# Designing a nanobody against an Alienimonas helix-turn-helix protein

The target is a helix-turn-helix domain protein from Alienimonas californiensis.

Target sequence: MLSPFPPVESNDPFRVLLTPREAADVLGISERKLRDVTVPHGNLPRVMVGRCVRYRPAALEAWAAGREEAAAGDD

Starting nanobody, numbered sequentially: QVQLQESGGGTVQPGGSLKLSCSAAPESFRSLGVMGWFRQAPGQEREFVAGISLRLKLTYYADSVKGRFTISRDNAMNAVYLQMNSVKAEDTAVYYCAAGDYLPESSSPEYFAYWGQGTQVTVSS

Here is the predicted structure of the unmutated complex.
């Protein structure tokens, strides 16, 4: 069949996972705040790559959009 | 039903600069998650050029344009711009504005729901 270690396909610009530092910067919050809003402490999904936490840009987008709706609803 | 309006295409000499614009109605612009640009040269598939998240501090570039093209947004004008610098003959194509309600899963055209009619960019001596 194929090699037992097929290459991981990650060269599409939209498929790049973000580190916690990058995700926090993208959202405009601290890394501590990011951890506080990330599962299981909050509702922002994470991806585990081994022991490392990573974030999908689409998950950050959905989380940010939900915050905008909550803020509008407060008024 | 998002309608995208492109402008700014034309002829430019190699090494020159050109700025493309894409706008949407204010209500549409507020609901979009991503806007960007694809291009298509004759006989080729439509290819991703650049994109910008309308909800995050993220921009995206194809390797072939990194360092030469810059995508930006203008919320007051409900528009996204593509600044094309150091243009090459290989940049000659019809440029299409594209958008989606959410960041796409990949740069494939099928993940972008809304499209402009296209604007021609020609790089010639």
């Amino acid at each position: 069949m194929l090699s037992p270690f097929p290459p991981v396909e990650s060269n599409d610009p939209f498929r790049v996972l973000l580190t916690p530092r990058e995700a926090a910067d993208v959202l405009g919050i601290s890394e501590r705040k990011l951890r506080d809003v990330t599962v299981p402490h909050g509702n922002l999904p994470r991806v585990m790559v081994g022991r490392c936490v990573r974030y999908r840009p689409a998950a950050l987008e959905a989380w940010a959009a939900g915050r905008e709706e909550a803020a509008a609803g407060d008024d | 039903q998002v309608q995208l309006q492109e402008s700014g295409g034309g002829t430019v000499q190699p090494g020159g600069s050109l700025k493309l614009s894409c706008s949407a109605a204010p209500e549409s612009f507020r609901s979009l998650g991503v806007m960007g640009w694809f291009r298509q040269a004759p006989g080729q598939e439509r290819e991703f050029v650049a994109g910008i998240s309308l909800r995050l501090k993220l921009t995206y570039y194809a390797d072939s344009v990194k360092g030469r093209f810059t995508i930006s947004r203008d919320n007051a004008m409900n528009a996204v711009y593509l600044q094309m610098n150091s243009v090459k003959a290989e940049d000659t194509a019809v440029y299409y504005c594209a958008a989606g309600d959410y960041l796409p899963e990949s740069s494939s055209p099928e993940y972008f729901a809304y499209w402009g009619q296209g604007t021609q960019v020609t790089v010639s001596s």

All structures and outcomes here are a model's predictions, plausible but untested by experiment.

## Around target F14 and the neighboring helices

Problem: What does V34A/F112S, in the nanobody's CDR1 and CDR3, do in the first round?

Solution: It ranks far lower than the start. F112 rests against target F14, which V34 only grazes, and the variant cannot be placed reliably. Shrinking both probably strips hydrophobic cover from that ring.

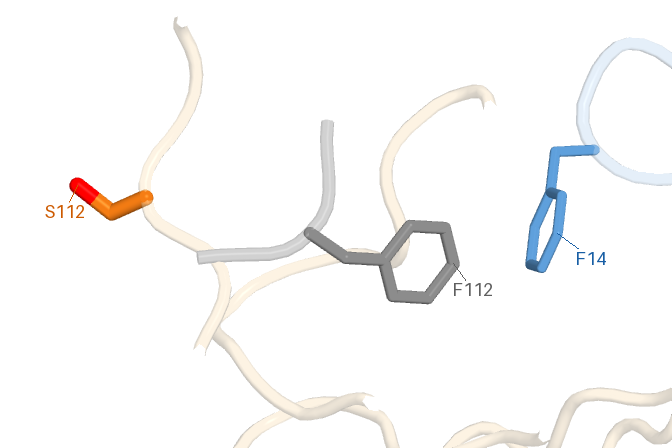
F112S near target F14, overlaid on the earlier pose, with the old side chain gray, the new one orange and the target blue. The close-ups each come from a single predicted structure, whose polar contacts are dashed; the text goes by what most predictions agree on, which may be fewer bonds.

Problem: How does L56W in CDR2 fare?

Solution: It is a predicted loss. The leucine nestles against target V26, L60 and E61, while tryptophan leaves the pose uncertain. Its broad ring may not fit between these helical residues.

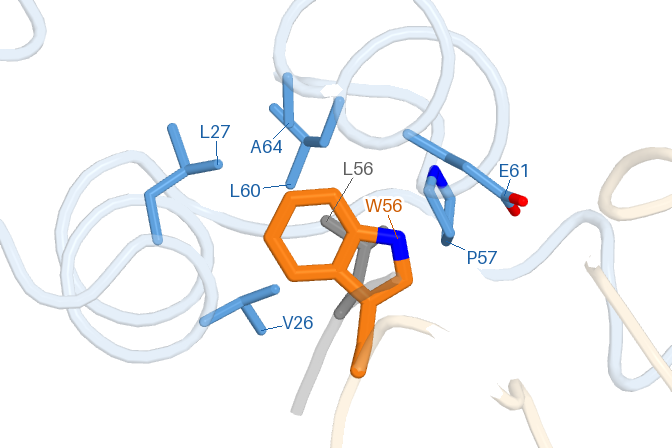
L56W beside target V26, L60 and E61.

Problem: What about L56F/S106V, spanning CDR2 and CDR3?

Solution: This pair is predicted to bind much more weakly, with no dependable pose. Another aromatic replaces the leucine touching target V26 and L60, again suggesting a shape mismatch. Valine could also contribute, though S106 only skims target D12, F14 and R15.

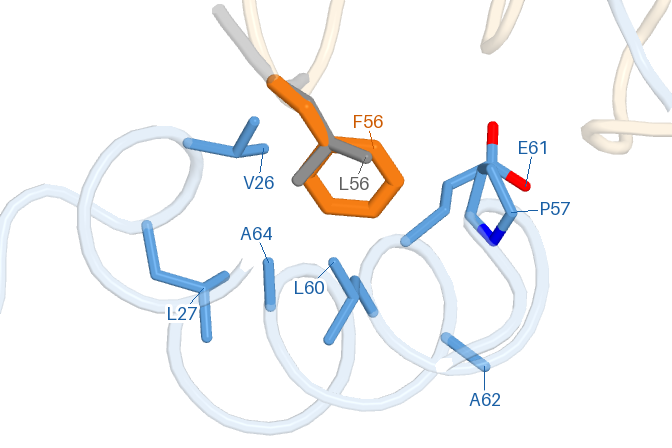
L56F overlaid on the earlier pose, near target V26, L60 and E61.

Problem: What happens with L103W in CDR3?

Solution: The design ranks lower. L103 contacts target F14, P57 and E61, and its backbone hydrogen-bonds to E61. With tryptophan the placement becomes unreliable, perhaps because the double ring is too large.

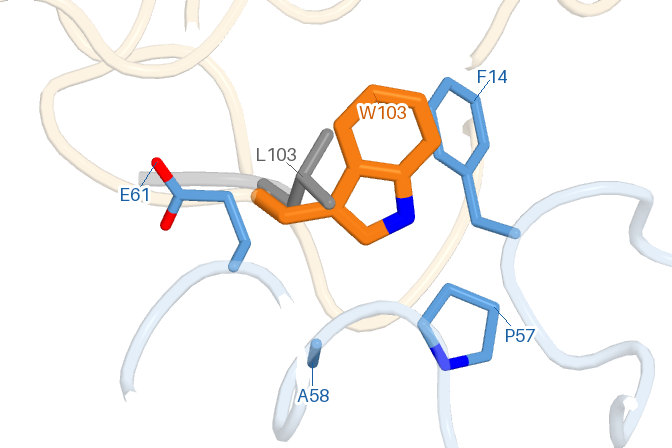
L103W among target F14, P57, A58 and E61.

Problem: How does CDR3 respond to P104D/S106P?

Solution: The predicted loss is large, and the pose is unresolved. Aspartate puts a charge where P104 lies against target F14. Removing one proline and adding another could also reshape the loop.

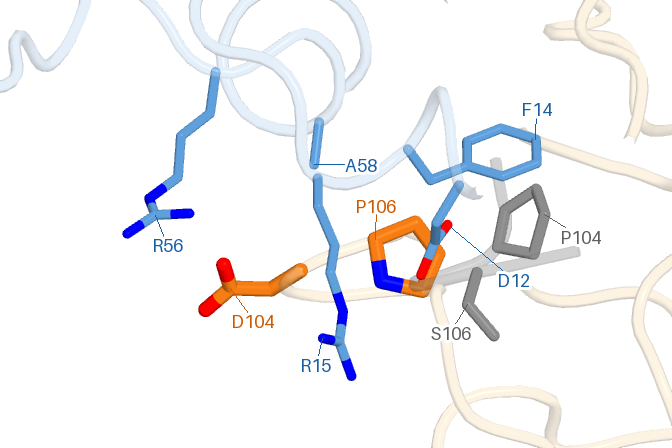
P104D/S106P near target D12, F14 and R15.

Problem: Where does L58S/Y60D in CDR2 rank?

Solution: It ranks far below the start, without a trustworthy pose. L58 covers target V26 and P57, and Y60 covers target P13 and F14. Small polar replacements probably suit this greasy surface poorly.

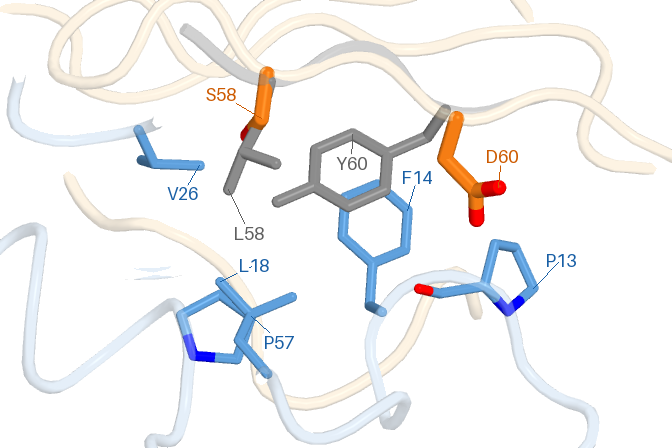
L58S/Y60D overlaid on the earlier pose, near target P13, F14, V26 and P57.

## CDR3 and the target's N-terminal loop

Problem: What does S106Y do alone?

Solution: It is a predicted gain and becomes the current lead. Where serine made glancing contact, tyrosine lies against target P6, P7, D12 and R15 and hydrogen-bonds to R15. That added reach seems to outweigh losing the backbone hydrogen bond from nanobody E105 to target R15.

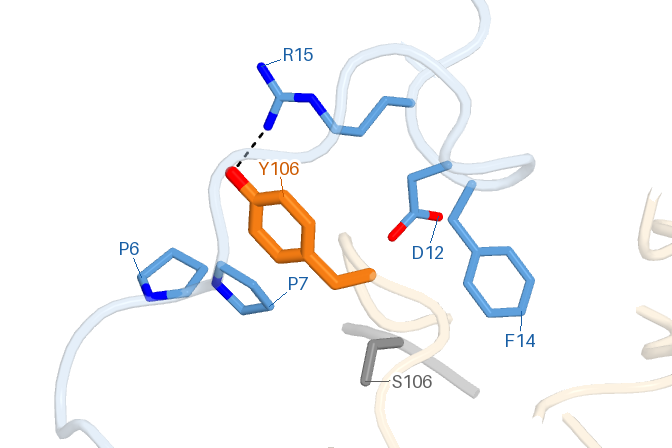
S106Y beside target P6, P7, D12 and R15.

Problem: How does Y102I/E105T in CDR3 compare with the current lead?

Solution: It ranks lower. Isoleucine only brushes target E61, which Y102 leaned on, and position 105 stays peripheral. Nanobody Y106 also loses its contact with target P6 and its hydrogen bond to R15, while nanobody S107 leaves target P13. The mutations may be unsettling their neighbors.

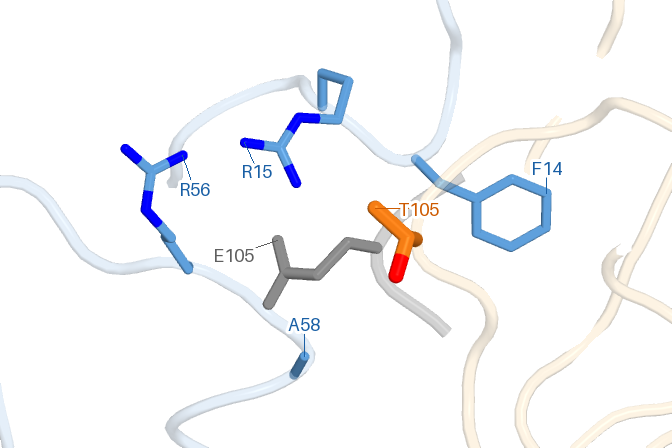
E105T near target F14, R15, R56 and A58.

## Target E61 and the adjoining hydrophobic surface

Problem: What comes of L54K/R55T in CDR2?

Solution: The pair is predicted to bind more tightly and joins S106Y in the current lead. R55's salt bridges to target E61 and E68 give way to hydrogen bonds from T55, which also touches target A64. K54 bonds to target E61 through its backbone, where leucine had no steady contact.

Nanobody S53 now hydrogen-bonds to target E61 too, and nanobody L56 reaches target L27, although L103 and Y106 lose their bonds to target E61 and R15, respectively. The shorter threonine may let CDR2 settle closer, but neither mutation is tested alone.

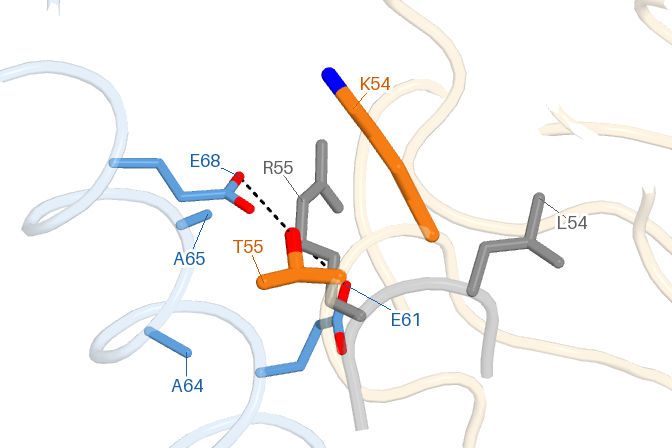
L54K/R55T beside target E61, A64 and E68.

Problem: What is the effect of L56M/P104F, across CDR2 and CDR3?

Solution: It brings a large predicted loss and an uncertain pose. L56 now fits against target V26, L27, L60, E61 and A64, and P104 meets target F14. Both replacements are hydrophobic, so shape or loop geometry is the likelier issue.

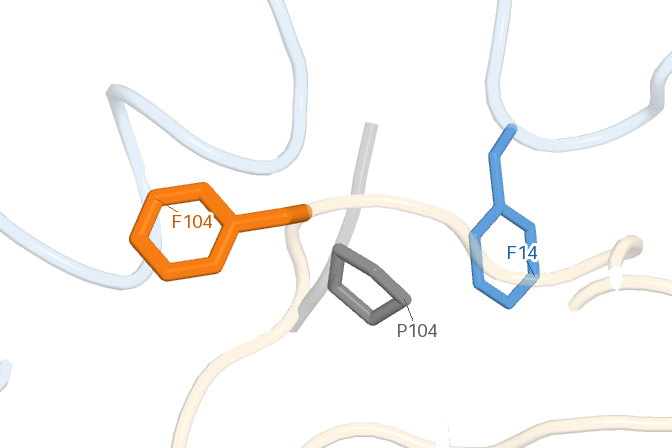
P104F overlaid on the earlier pose, near target F14.

Problem: How does K54R/L58N in CDR2 perform?

Solution: It ranks far lower, with no reliable placement. Arginine keeps the charge of K54, whose bond to target E61 uses the backbone anyway. Asparagine is the stronger suspect, since it puts a polar group where L58 covers target V26 and P57.

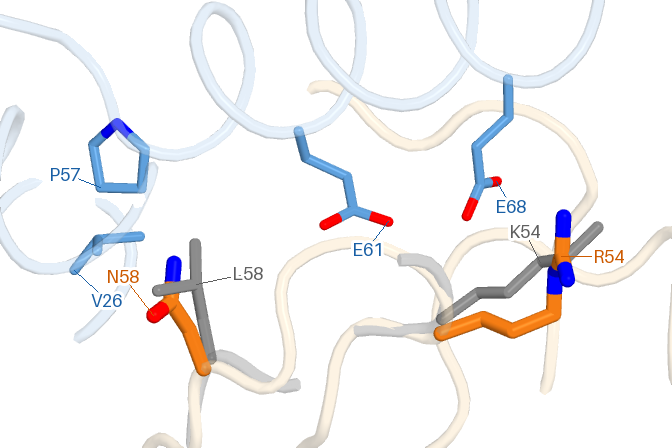
K54R/L58N overlaid on the earlier pose, near target V26, P57, E61 and E68.

## The CDR loops around target F14

Problem: What follows from Y60E/F112M, in CDR2 and CDR3?

Solution: Predicted binding is much weaker, and the pose is unsettled. Both original rings contact target F14, and Y60 also meets target P13 and P57. Losing them while adding a charge probably spoils this nonpolar cluster.

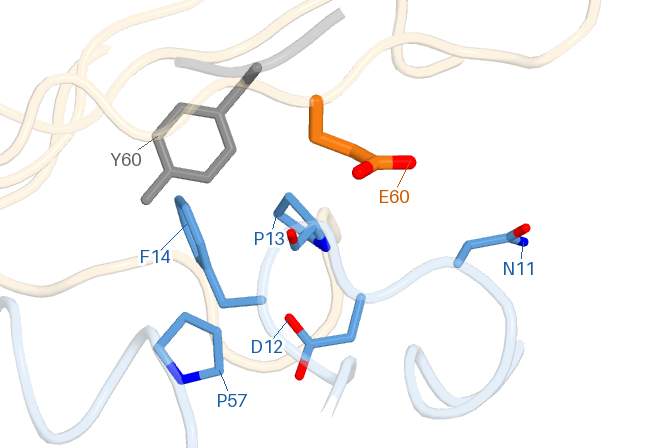
Y60E near target P13, F14 and P57.

Problem: How does G33F/Y106W, in CDR1 and CDR3, turn out?

Solution: It falls far down the ranking and cannot be placed with confidence. G33 sits at the fringe of target E61, perhaps without room for a ring. Tryptophan also replaces the tyrosine lying against target R15, so either could be responsible.

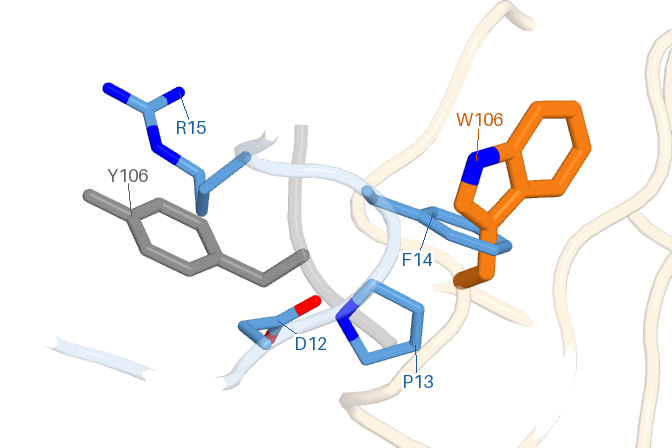
Y106W overlaid on the earlier pose, near target D12, F14 and R15.

Problem: And V34F/L103F, in the same two loops?

Solution: This variant ranks higher and becomes the current lead. F34 reaches target F14, where valine had no steady contact, and F103 keeps leucine's contacts with target F14, P57, A58 and E61. Nanobody F48 loses touch with target P13, and nanobody E105 loses salt bridges to target R15 and R56. Fuller aromatic enclosure of target F14 plausibly compensates, though the two mutations cannot be credited separately.

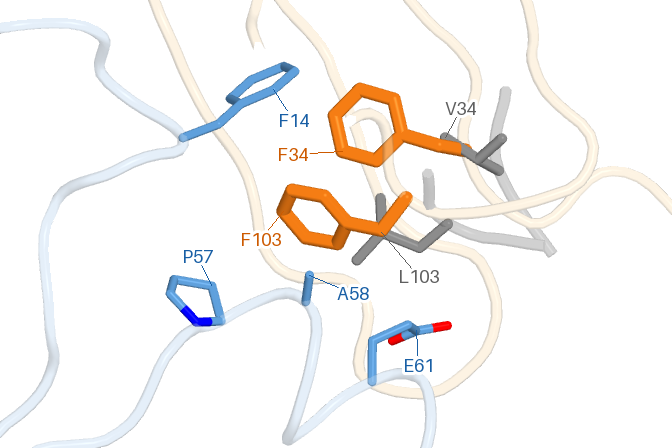
V34F/L103F around target F14, P57, A58 and E61.

## CDR2 at target E61

Problem: What does S53E/K54Y do?

Solution: The result is a large predicted loss, with the pose in doubt. S53 and the K54 backbone both hydrogen-bond to target E61. Glutamate at 53 would put like charges together, and tyrosine removes a nearby positive charge.

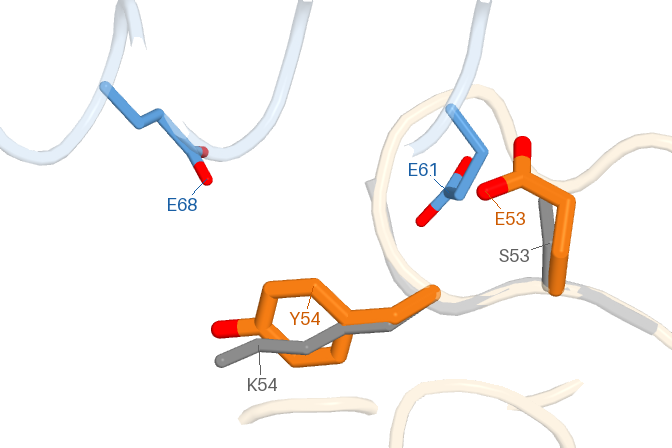
S53E/K54Y overlaid on the earlier pose, near target E61 and E68.

## CDR3 and its surroundings

Problem: Where does E105P/S108V in CDR3 land?

Solution: It ranks below the current lead. Position 105 only grazes target F14 before and after, and position 108 does the same with target D12. These faint contacts do not explain the drop.

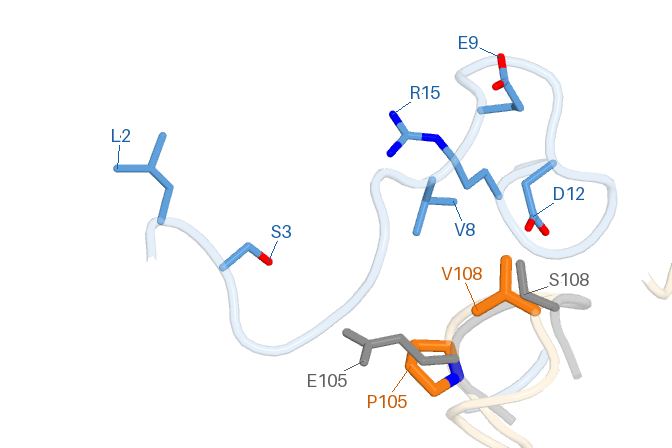
E105P/S108V near target V8, E9, D12 and R15.

Problem: How does G33P/P104L, in CDR1 and CDR3, compare?

Solution: It is predicted to bind far more weakly. Position 33 still just brushes target E61, but L104 lacks proline's contact with target F14. The pose shifts, pulling nanobody L56 off target V26 and nanobody F103 off target F14 and P57. Both mutations alter backbone flexibility, which may explain the spread of losses.

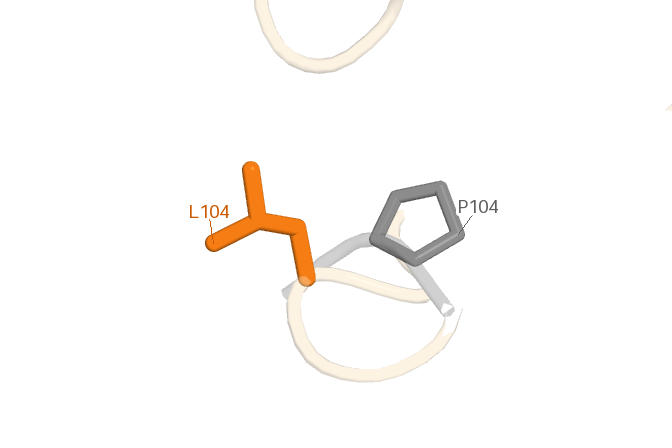
P104L, with the earlier nanobody overlaid on the new pose and no target residue close enough to draw.

## What this target wants from a binder

The best design carries V34F/L54K/R55T/L103F/S106Y. It ranks far higher than the start, and its predicted interface is confident.

Final sequence: QVQLQESGGGTVQPGGSLKLSCSAAPESFRSLGFMGWFRQAPGQEREFVAGISKTLKLTYYADSVKGRFTISRDNAMNAVYLQMNSVKAEDTAVYYCAAGDYFPEYSSPEYFAYWGQGTQVTVSS

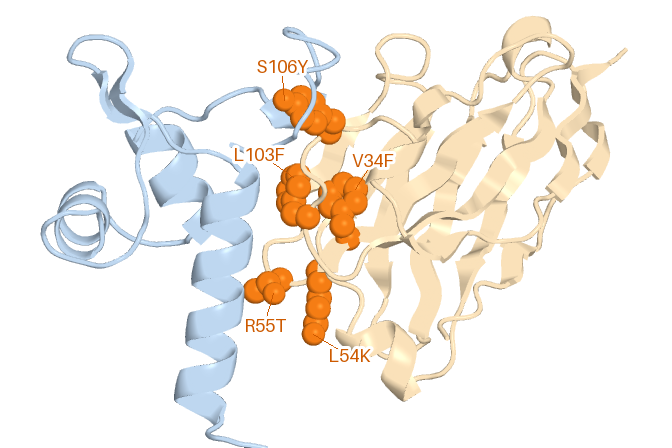
The final complex, with the target pale blue, the nanobody pale orange and mutated side chains as orange spheres.

The predictions favor a largely aromatic enclosure for target F14, built from nanobody F34, framework F48, Y60, F103, P104 and F112. They favor leucines at nanobody 56 and 58 against the hydrophobic surface around target V26.

Target E61 is best served here by hydrogen bonds from the small hydroxyl side chains of nanobody S53 and T55 and from the CDR2 backbone at 54 to 56. Along the target's N-terminal stretch, the preference is for nanobody Y106 against D12 and R15, with nanobody S107 hydrogen-bonding to D12.

The predictions argue against tryptophan at nanobody 56 or 103. With less certainty, because these mutations come in pairs, they also disfavor polar or acidic residues at 58 and 60, an acid at 53, and replacing G33, P104 or F112.